# Review of an antibody interface on a Streptomyces DUF6082 family protein

The surface this antibody Fv covers on its target, a DUF6082 family protein from Streptomyces, consists of helices and a connecting loop. The helices mix hydrophobic and polar side chains, while the loop carries both positive and negative charges. The sequence shown may be just one domain of the protein.

Target sequence: MQLLKANQLICTLSLRDRLGFVRDGDLPFFASMVMSSDVCRRYWNRFGDLRAQEAEGNERAEHFTRVLDQAARSHPQAQTTAA

Starting design: VH: QVQLVQSGAEVKKPGSSVKVSCKASGGTFSNSIISWVRQAPGQGLEWMGGIIVSLGGTNYAQKFQGRVTITADESTSTAYMELSSLRSEDTAVYYCARGIGPRFGPAFGVWGQGTTVTVSS VL: QSVLTQPPSVSEAPRQRVTISCSGSSSDFEDASVNWYQQLPGKAPKLLIYYNNKRASGVSDRFSGSKSGTSASLAISGLQSEDEADYYCAAYDRSRNENVFGGGTQLTVL

The predicted pose of the binder on its target:
């Protein structure tokens, strides 16, 4: 259930990014908000490499996955959400 | 129309905590980001932090890290900001703002009316 | 620390045009969207401009925004007494992972 919500959120952000609705300087903010969620970081641990493989050969998709991966890795003080 | 309605004014002693509510009506609350912005008397706007509602992720401005807690309750469409260890310089108007919905704009498009918090002995 | 710098005040006569600048201190702001807010006396802020130059719904076309590099500008043409307010720019500061506001500009219509 929660991993499905994380996938939906990340796919929505990916679609908006590919359509040009997310400026490059703004993507790190959205990525940071998404990856502040423990559920989204767990999703990325499980599926992030697959998404990176699927992005190969597409510059925009590669940029997207790098930014999200960096946000997930750099979340140093993540409090595990209790609920 | 989307509206954000905040709880009423608070008078607090130094060292205590305050919790301000922000109830959303109209529009989608899920997948939105609710931010909190404060304004001390005669001063400018200061972003405190935000929450991505559906999954509970939060980011806080470094200045408030450790003193601020932002939460949300999807069942009541209400966000909360709690500021602890209050000092006189925390006297301000506190605004909630809905900035980023499912279609991800960076701007704060809808603002609450503000909640005055006065910290005095 | 990235700072958005605005002039503390600007003034201009009715029906004239005024510009309010917003300068970012870091190259990180070259790619960031700049937003502009109007705050009338005693009121909550109101979004005017997002994504550097797009007007929010219901905002008069007398308001326009632009951005070049780390500098952004809000222009108000056909000044009216109702435009007397404080104006704030805002952007995301990626180095600190936080949103920042400029210091605000008080507009006086003479």
């Amino acid at each position: 259930m929660q991993l499905l919500k994380a996938n939906q959120l990340i796919c929505t952000l990916s679609l908006r990014d590919r359509l040009g609705f997310v400026r490059d300087g703004d993507l790190p903010f959205f990525a940071s908000m998404v990856m502040s969620s423990d559920v989204c970081r767990r999703y990325w641990n499980r599926f992030g490499d697959l998404r990176a493989q699927e992005a190969e050969g597409n510059e925009r998709a590669e940029h997207f996955t790098r930014v999200l991966d960096q946000a997930a890795r750099s979340h140093p003080q993540a409090q595990t959400t209790a609920a | 129309q989307v509206q954000l309605v905040q709880s009423g004014a608070e008078v607090k002693k130094p060292g205590s905590s305050v919790k301000v509510s922000c109830k959303a009506s109209g529009g989608t609350f899920s997948n939105s980001i609710i931010s909190w912005v404060r304004q001390a008397p005669g001063q400018g706007l200061e972003w405190m932090g935000g929450i991505i509602v559906s999954l509970g992720g939060t980011n806080y401005a470094q200045k408030f890290q450790g003193r601020v807690t932002i939460t949300a309750d999807e069942s009541t469409s209400t966000a909360y900001m709690e500021l602890s260890s209050l000092r006189s310089e925390d006297t301000a108007v506190y605004y909630c703002a809905r900035g980023i919905g499912p279609r991800f704009g960076p701007a704060f498009g809808v603002w609450g009316q503000g909640t005055t918090v006065t910290v005095s002995s | 620390q990235s700072v958005l710098t605005q002039p503390p005040s600007v003034s201009e006569a009715p029906r004239q045009r005024v510009t309010i600048s917003c300068s970012g201190s870091s190259s990180d702001f070259e790619d960031a969207s700049v937003n502009w807010y109007q705050q009338l006396p005693g009121k909550a802020p109101k979004l005017l401009i997002y994504y550097n130059n797009k007007r929010a719904s219901g905002v008069s076309d007398r308001f326009s925004g632009s951005k070049s590099g780390t500098s952004a500008s809000l222009a108000i043409s056909g000044l009216q007494s109702e435009d007397e307010a404080d104006y704030y720019c805002a952007a995301y500061d990626r180095s600190r992972n936080e949103n920042v506001f400029g210091g605000g500009t008080q507009l006086t219509v003479l």

All structures and binding effects here come from computation, not experiment. Binder residues are marked heavy or light and numbered sequentially along each chain, without an antibody numbering scheme. Each candidate is compared with the working design, the best up to that point.

## CDR-H2 and CDR-L3 along the helix after the loop

Heavy p.Gly57Thr adds a branched side chain where glycine only grazes target Met33, Ser36 and Ser37. The candidate comes out far behind in the prediction. It yields no reliable pose, so the cause is uncertain, but this spot may lack room or need glycine's backbone flexibility.

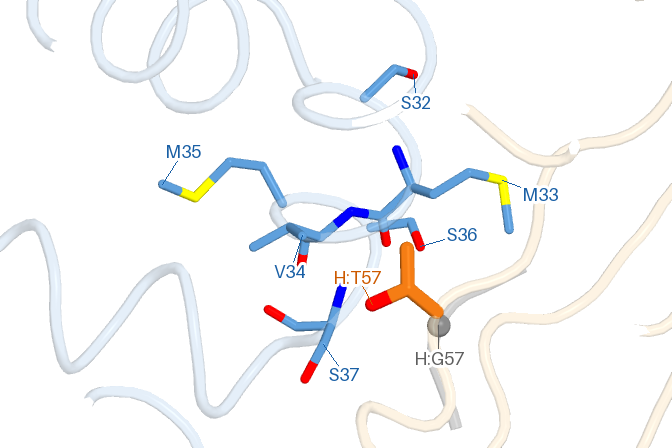
Heavy p.Gly57Thr is overlaid on the earlier pose near target Met33, Ser36 and Ser37, with the old residue gray, the new one orange and the target's residues blue. Dashes in these pictures mark polar contacts in a single prediction; the text follows the consensus of the predictions, so the two can differ.

Light p.Tyr92Trp enlarges a CDR-L3 ring that rests against target Pro28 and Phe29. The predicted effect is negative. No dependable contacts emerge, though the bulkier indole may be hard to fit against the start of this helix.

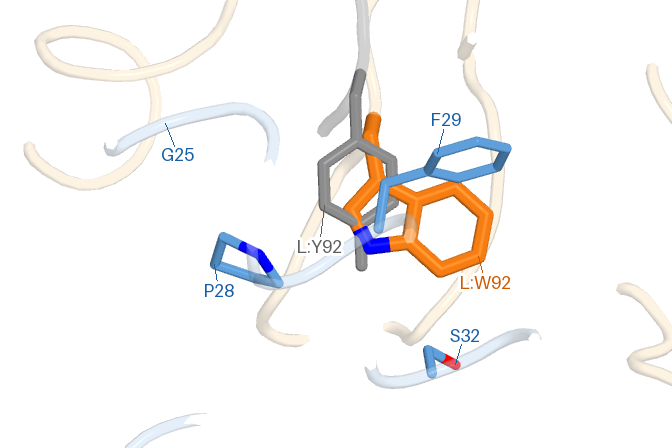
Light p.Tyr92Trp is shown with target Gly25, Pro28, Phe29 and Ser32.

In the same loop, light p.Arg94Tyr replaces an arginine lying against target Pro28. This candidate is a much poorer predicted binder, and its placement is unresolved. A rigid ring may be unable to follow the surface as arginine's flexible chain does.

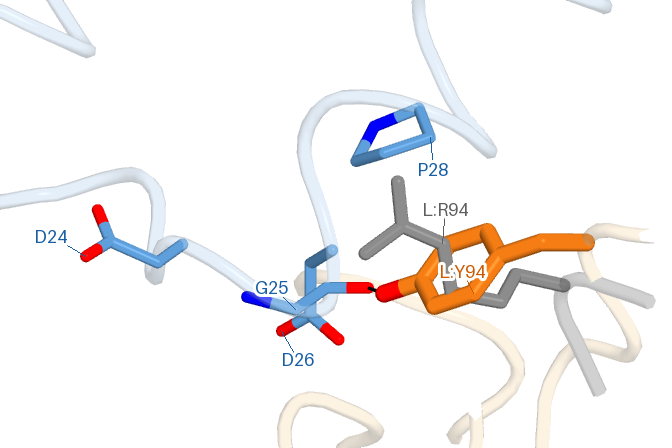
Light p.Arg94Tyr appears beside target Asp24, Gly25, Asp26 and Pro28.

Heavy p.Gly50Leu puts a hydrophobic side chain on a CDR-H2 position in marginal contact with target Met33. It falls behind in the prediction, without a trustworthy pose. Leucine suits methionine chemically, so the difficulty may be space at the base of the loop.

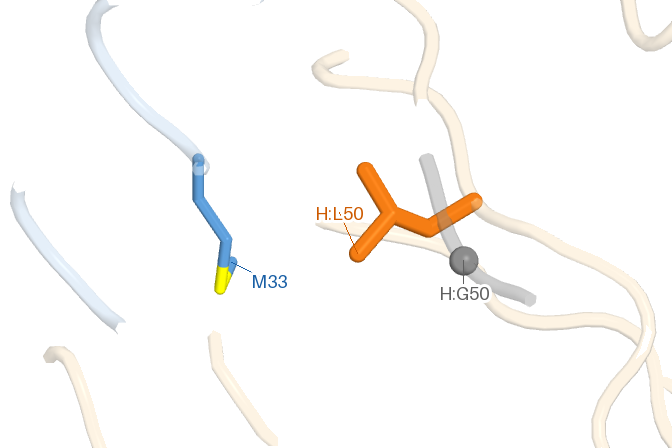
Heavy p.Gly50Leu is shown next to target Met33.

Heavy p.Gly57Asn puts a polar amide in place of the glycine skimming target Met33, Ser36 and Ser37. The predicted effect is strongly negative, and the complex cannot be modelled with confidence. Asparagine often tolerates backbone shapes typical of glycine, so this result and the threonine one together suggest crowding.

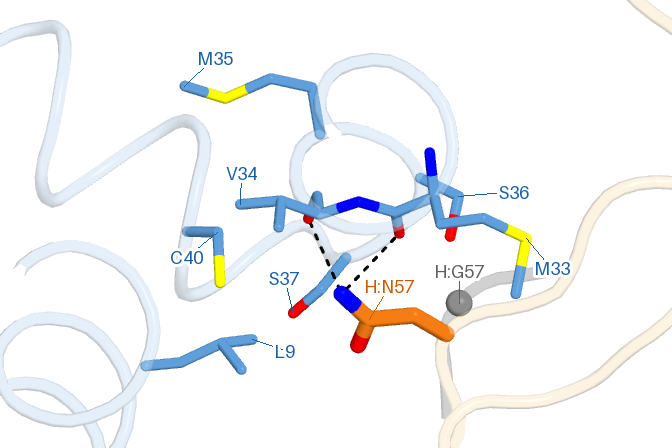
Heavy p.Gly57Asn is drawn with target residues including Met33, Ser36, Ser37 and Cys40.

Light p.Tyr92Pro exchanges the aromatic ring on target Pro28 and Phe29 for a compact one that restrains the backbone. The candidate comes out far ahead in the prediction and becomes the working design.

The proline sits against target Asp26 and Phe29, and the heavy chain's contacts shift too. Heavy Trp47 meets target Phe29 as heavy Ile33 leaves it, and heavy Leu55 reaches target Ala6. Heavy Asn59 trades a hydrogen bond to the backbone of target Ser32 for one to that of Phe29, while heavy Arg103 no longer holds its charge near target Arg16. Since tryptophan does worse than tyrosine here, less bulk or a stiffer loop may let the whole Fv seat better.

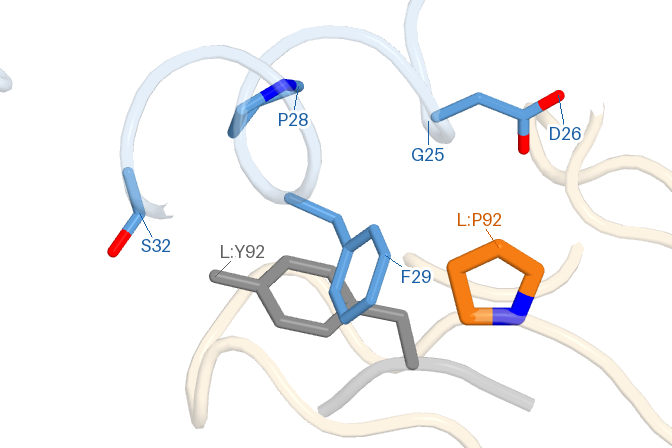
Light p.Tyr92Pro is shown with target Asp26, Pro28, Phe29 and their neighbors.

## The patch around target Leu9 and Val34

Heavy p.Ile52Lys brings a charge to a CDR-H2 position nestled against target Leu9, Met33 and Val34. Predicted binding is far poorer, and no reliable pose results. A likely cost is burying an amino group among hydrophobic side chains that cannot compensate its charge.

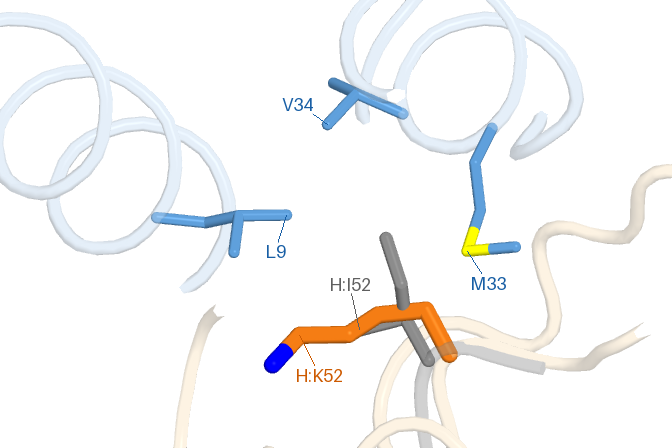
Heavy p.Ile52Lys appears with target Leu9, Met33 and Val34.

Heavy p.Phe104Ile alters the CDR-H3 residue that spans target Leu9, Thr12, Leu13, Arg16, Phe30 and Val34, and whose backbone hydrogen-bonds to Arg16. The prediction puts this candidate far behind.

Isoleucine retains the hydrogen bond, but its packing shrinks to target Leu9 and Phe30. Heavy Arg103 leaves target Leu9 for the like-charged Arg16, and heavy Asn59 loses its packing against target Ser32. Hydrophobicity alone seems insufficient without the ring's reach.

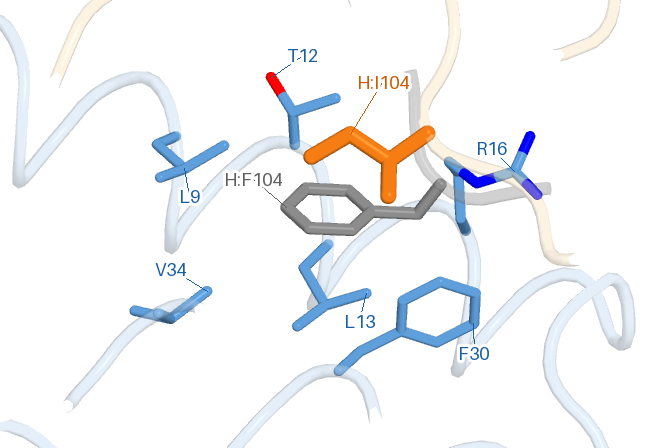
Heavy p.Phe104Ile is shown among target Leu9, Thr12, Leu13, Arg16, Phe30 and Val34.

Heavy p.Leu55Gly removes a side chain touching target Lys5, Ala6 and Leu9, at a position whose backbone hydrogen-bonds to target Ser37. The result is a poorer predicted binder. Glycine merely brushes target Leu9 and Ser37, and heavy Asn59 stops packing against target Ser32. Leucine probably both covers the helix and steadies the backbone for its hydrogen bond.

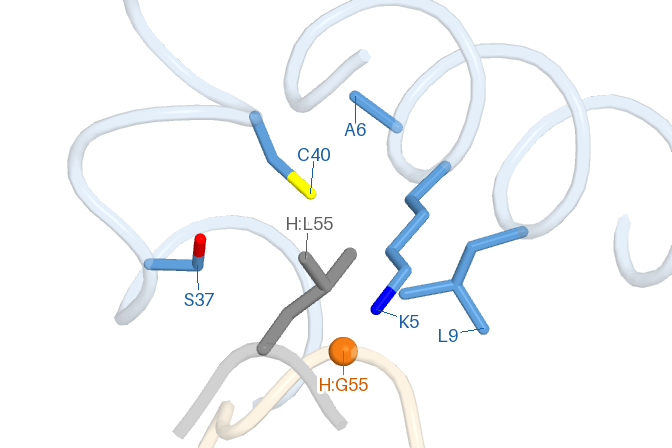
Heavy p.Leu55Gly is drawn with target Lys5, Ala6, Leu9, Ser37 and Cys40.

Heavy p.Phe104Arg substitutes a long cation for the ring lodged among target Leu9, Leu13, Phe30 and their neighbors. Its predicted effect is negative. Arginine makes only glancing contact with target Arg16, and heavy Arg103 loses target Leu9. Leaving the hydrophobic patch uncovered is the likely cost, although the contacts do not explain why isoleucine fares worse.

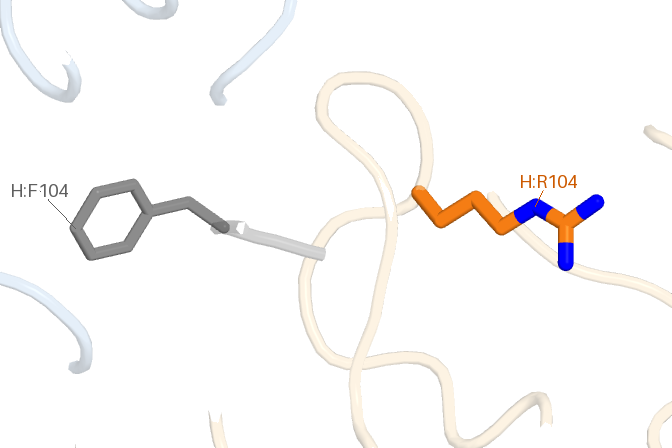
Heavy p.Phe104Arg is shown with the old binder overlaid on the new pose and no target residue near enough to draw.

## CDR-L2 at the target's loop

Light p.Asn52Asp gives a negative charge to a residue just within reach of target Arg23. This candidate is a better predicted binder, and the change joins light Pro92 in the working design. Aspartate forms a salt bridge with target Arg23, and light Arg94 gains contact with target Gly25. Because the side chain's shape hardly changes, charge pairing is the likely reason.

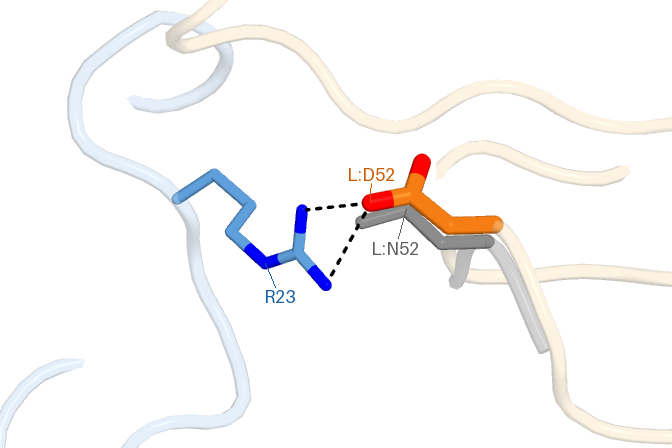
Light p.Asn52Asp appears beside target Arg23.

## The heavy-chain loops along the N-terminal helix

Heavy p.Arg103Phe replaces an arginine that leans on target Leu9 and hydrogen-bonds through its backbone to target Arg16. The candidate comes out about level in the prediction and is not kept. Phenylalanine still touches target Leu9, while the backbone bond to Arg16 passes to heavy Pro102, apparently an even exchange.

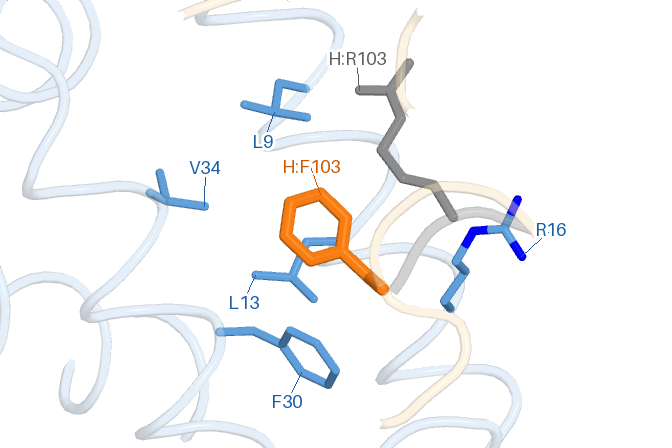
Heavy p.Arg103Phe is shown near target Leu9, Leu13 and Arg16, with the old binder overlaid on the new pose.

Heavy p.Pro102Asn puts a more flexible, polar residue where proline rests on target Arg16. The predicted effect is roughly neutral, so proline stays. Asparagine finds no lasting target contact, and heavy Arg103 loses its backbone bond to target Arg16, suggesting that these particular contacts contribute little.

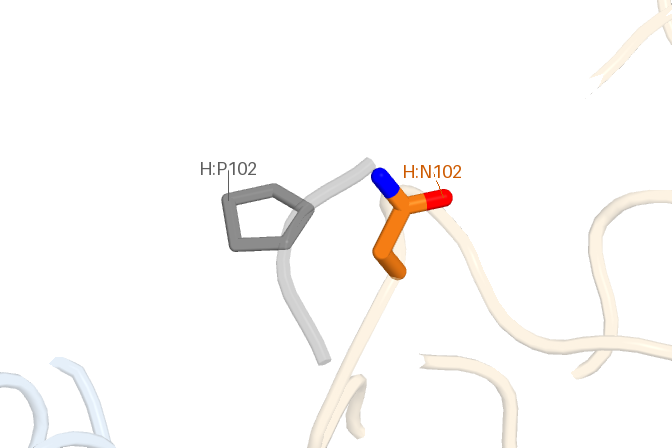
Heavy p.Pro102Asn is shown with the old binder superposed on the new pose and no target residue within drawing range.

Heavy p.Leu55Lys places a positive charge at the position covering target Lys5, Ala6 and Leu9 and bonding through its backbone to Ser37. The candidate lands far behind in the prediction. The Fv adopts a different pose, with the lysine against target Cys11 and its backbone hydrogen-bonded to target Asn7. Lost hydrophobic packing and repulsion from target Lys5 may both disfavor the earlier arrangement.

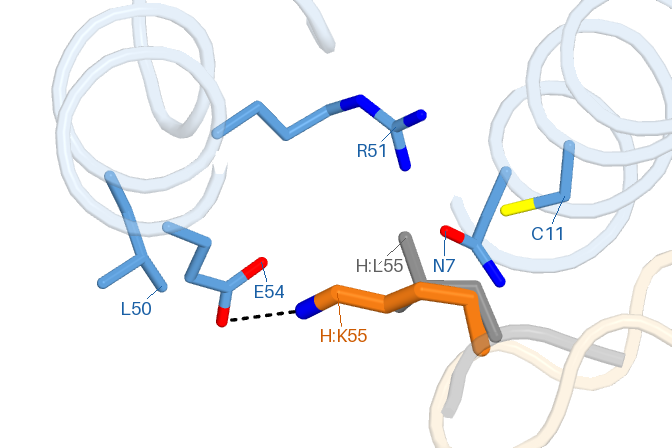
Heavy p.Leu55Lys is drawn with target residues including Asn7 and Cys11, with the old binder overlaid on the new pose.

Heavy p.Arg103Leu puts a branched aliphatic residue in place of the arginine that touches target Leu9 and bonds through its backbone to target Arg16. The predicted effect is positive, and the change is kept.

Leucine preserves both interactions. Elsewhere, light Asn99 gains contact with target Phe29, and heavy Leu55 loses target Leu9. Removing the charge cannot be the whole explanation, since phenylalanine does so without benefit. Leucine's size and shape may fit the helix better.

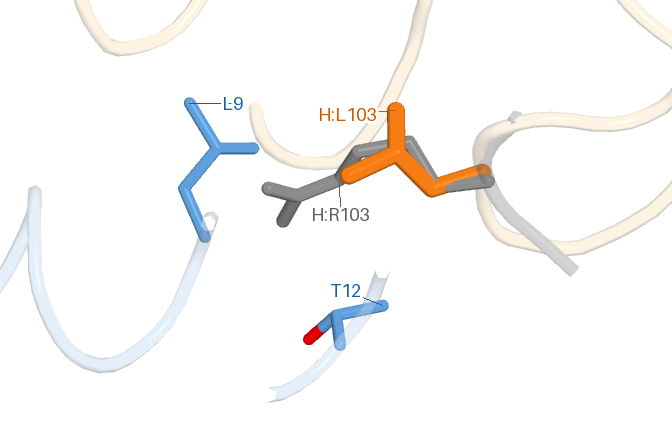
Heavy p.Arg103Leu appears with target Leu9 and Thr12.

## The interface as a whole

The best design combines light p.Tyr92Pro/p.Asn52Asp with heavy p.Arg103Leu. It is a far better predicted binder than the start, and its interface is modelled with confidence.

Final design: VH: QVQLVQSGAEVKKPGSSVKVSCKASGGTFSNSIISWVRQAPGQGLEWMGGIIVSLGGTNYAQKFQGRVTITADESTSTAYMELSSLRSEDTAVYYCARGIGPLFGPAFGVWGQGTTVTVSS VL: QSVLTQPPSVSEAPRQRVTISCSGSSSDFEDASVNWYQQLPGKAPKLLIYYDNKRASGVSDRFSGSKSGTSASLAISGLQSEDEADYYCAAPDRSRNENVFGGGTQLTVL

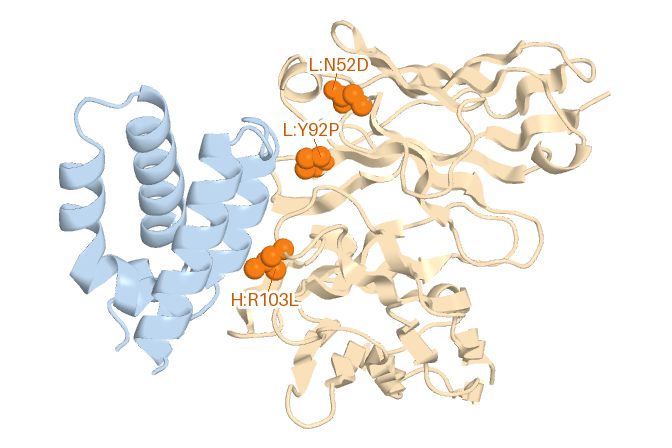
The final complex shows the target in pale blue and the binder in pale orange, with side chains that differ from the start as orange spheres.

The predictions favor a hydrophobic center supplied by the heavy chain. Heavy Phe104 lays an aromatic ring across target Leu9, Leu13, Phe30 and Val34. Aliphatic residues complete the cover: heavy Ile52 on target Met33 and Val34, heavy Leu55 on target Lys5 and Ala6, and heavy Leu103 on target Leu9.

Around the target's loop, they favor a compact proline at light 92, an acid at light 52 facing target Arg23, and arginine over tyrosine at light 94. Modelled hydrogen bonds from heavy Asn59 and light Asn97 to target Ser32, and from light Ser33 to target Asp26, also line the interface, though no candidate tests those positions.

The changes to avoid, by these predictions, are added side chains at heavy Gly50 and Gly57, a larger ring at light 92, smaller residues at heavy 55 and 104, and positive charges at heavy 52, 55 or 104.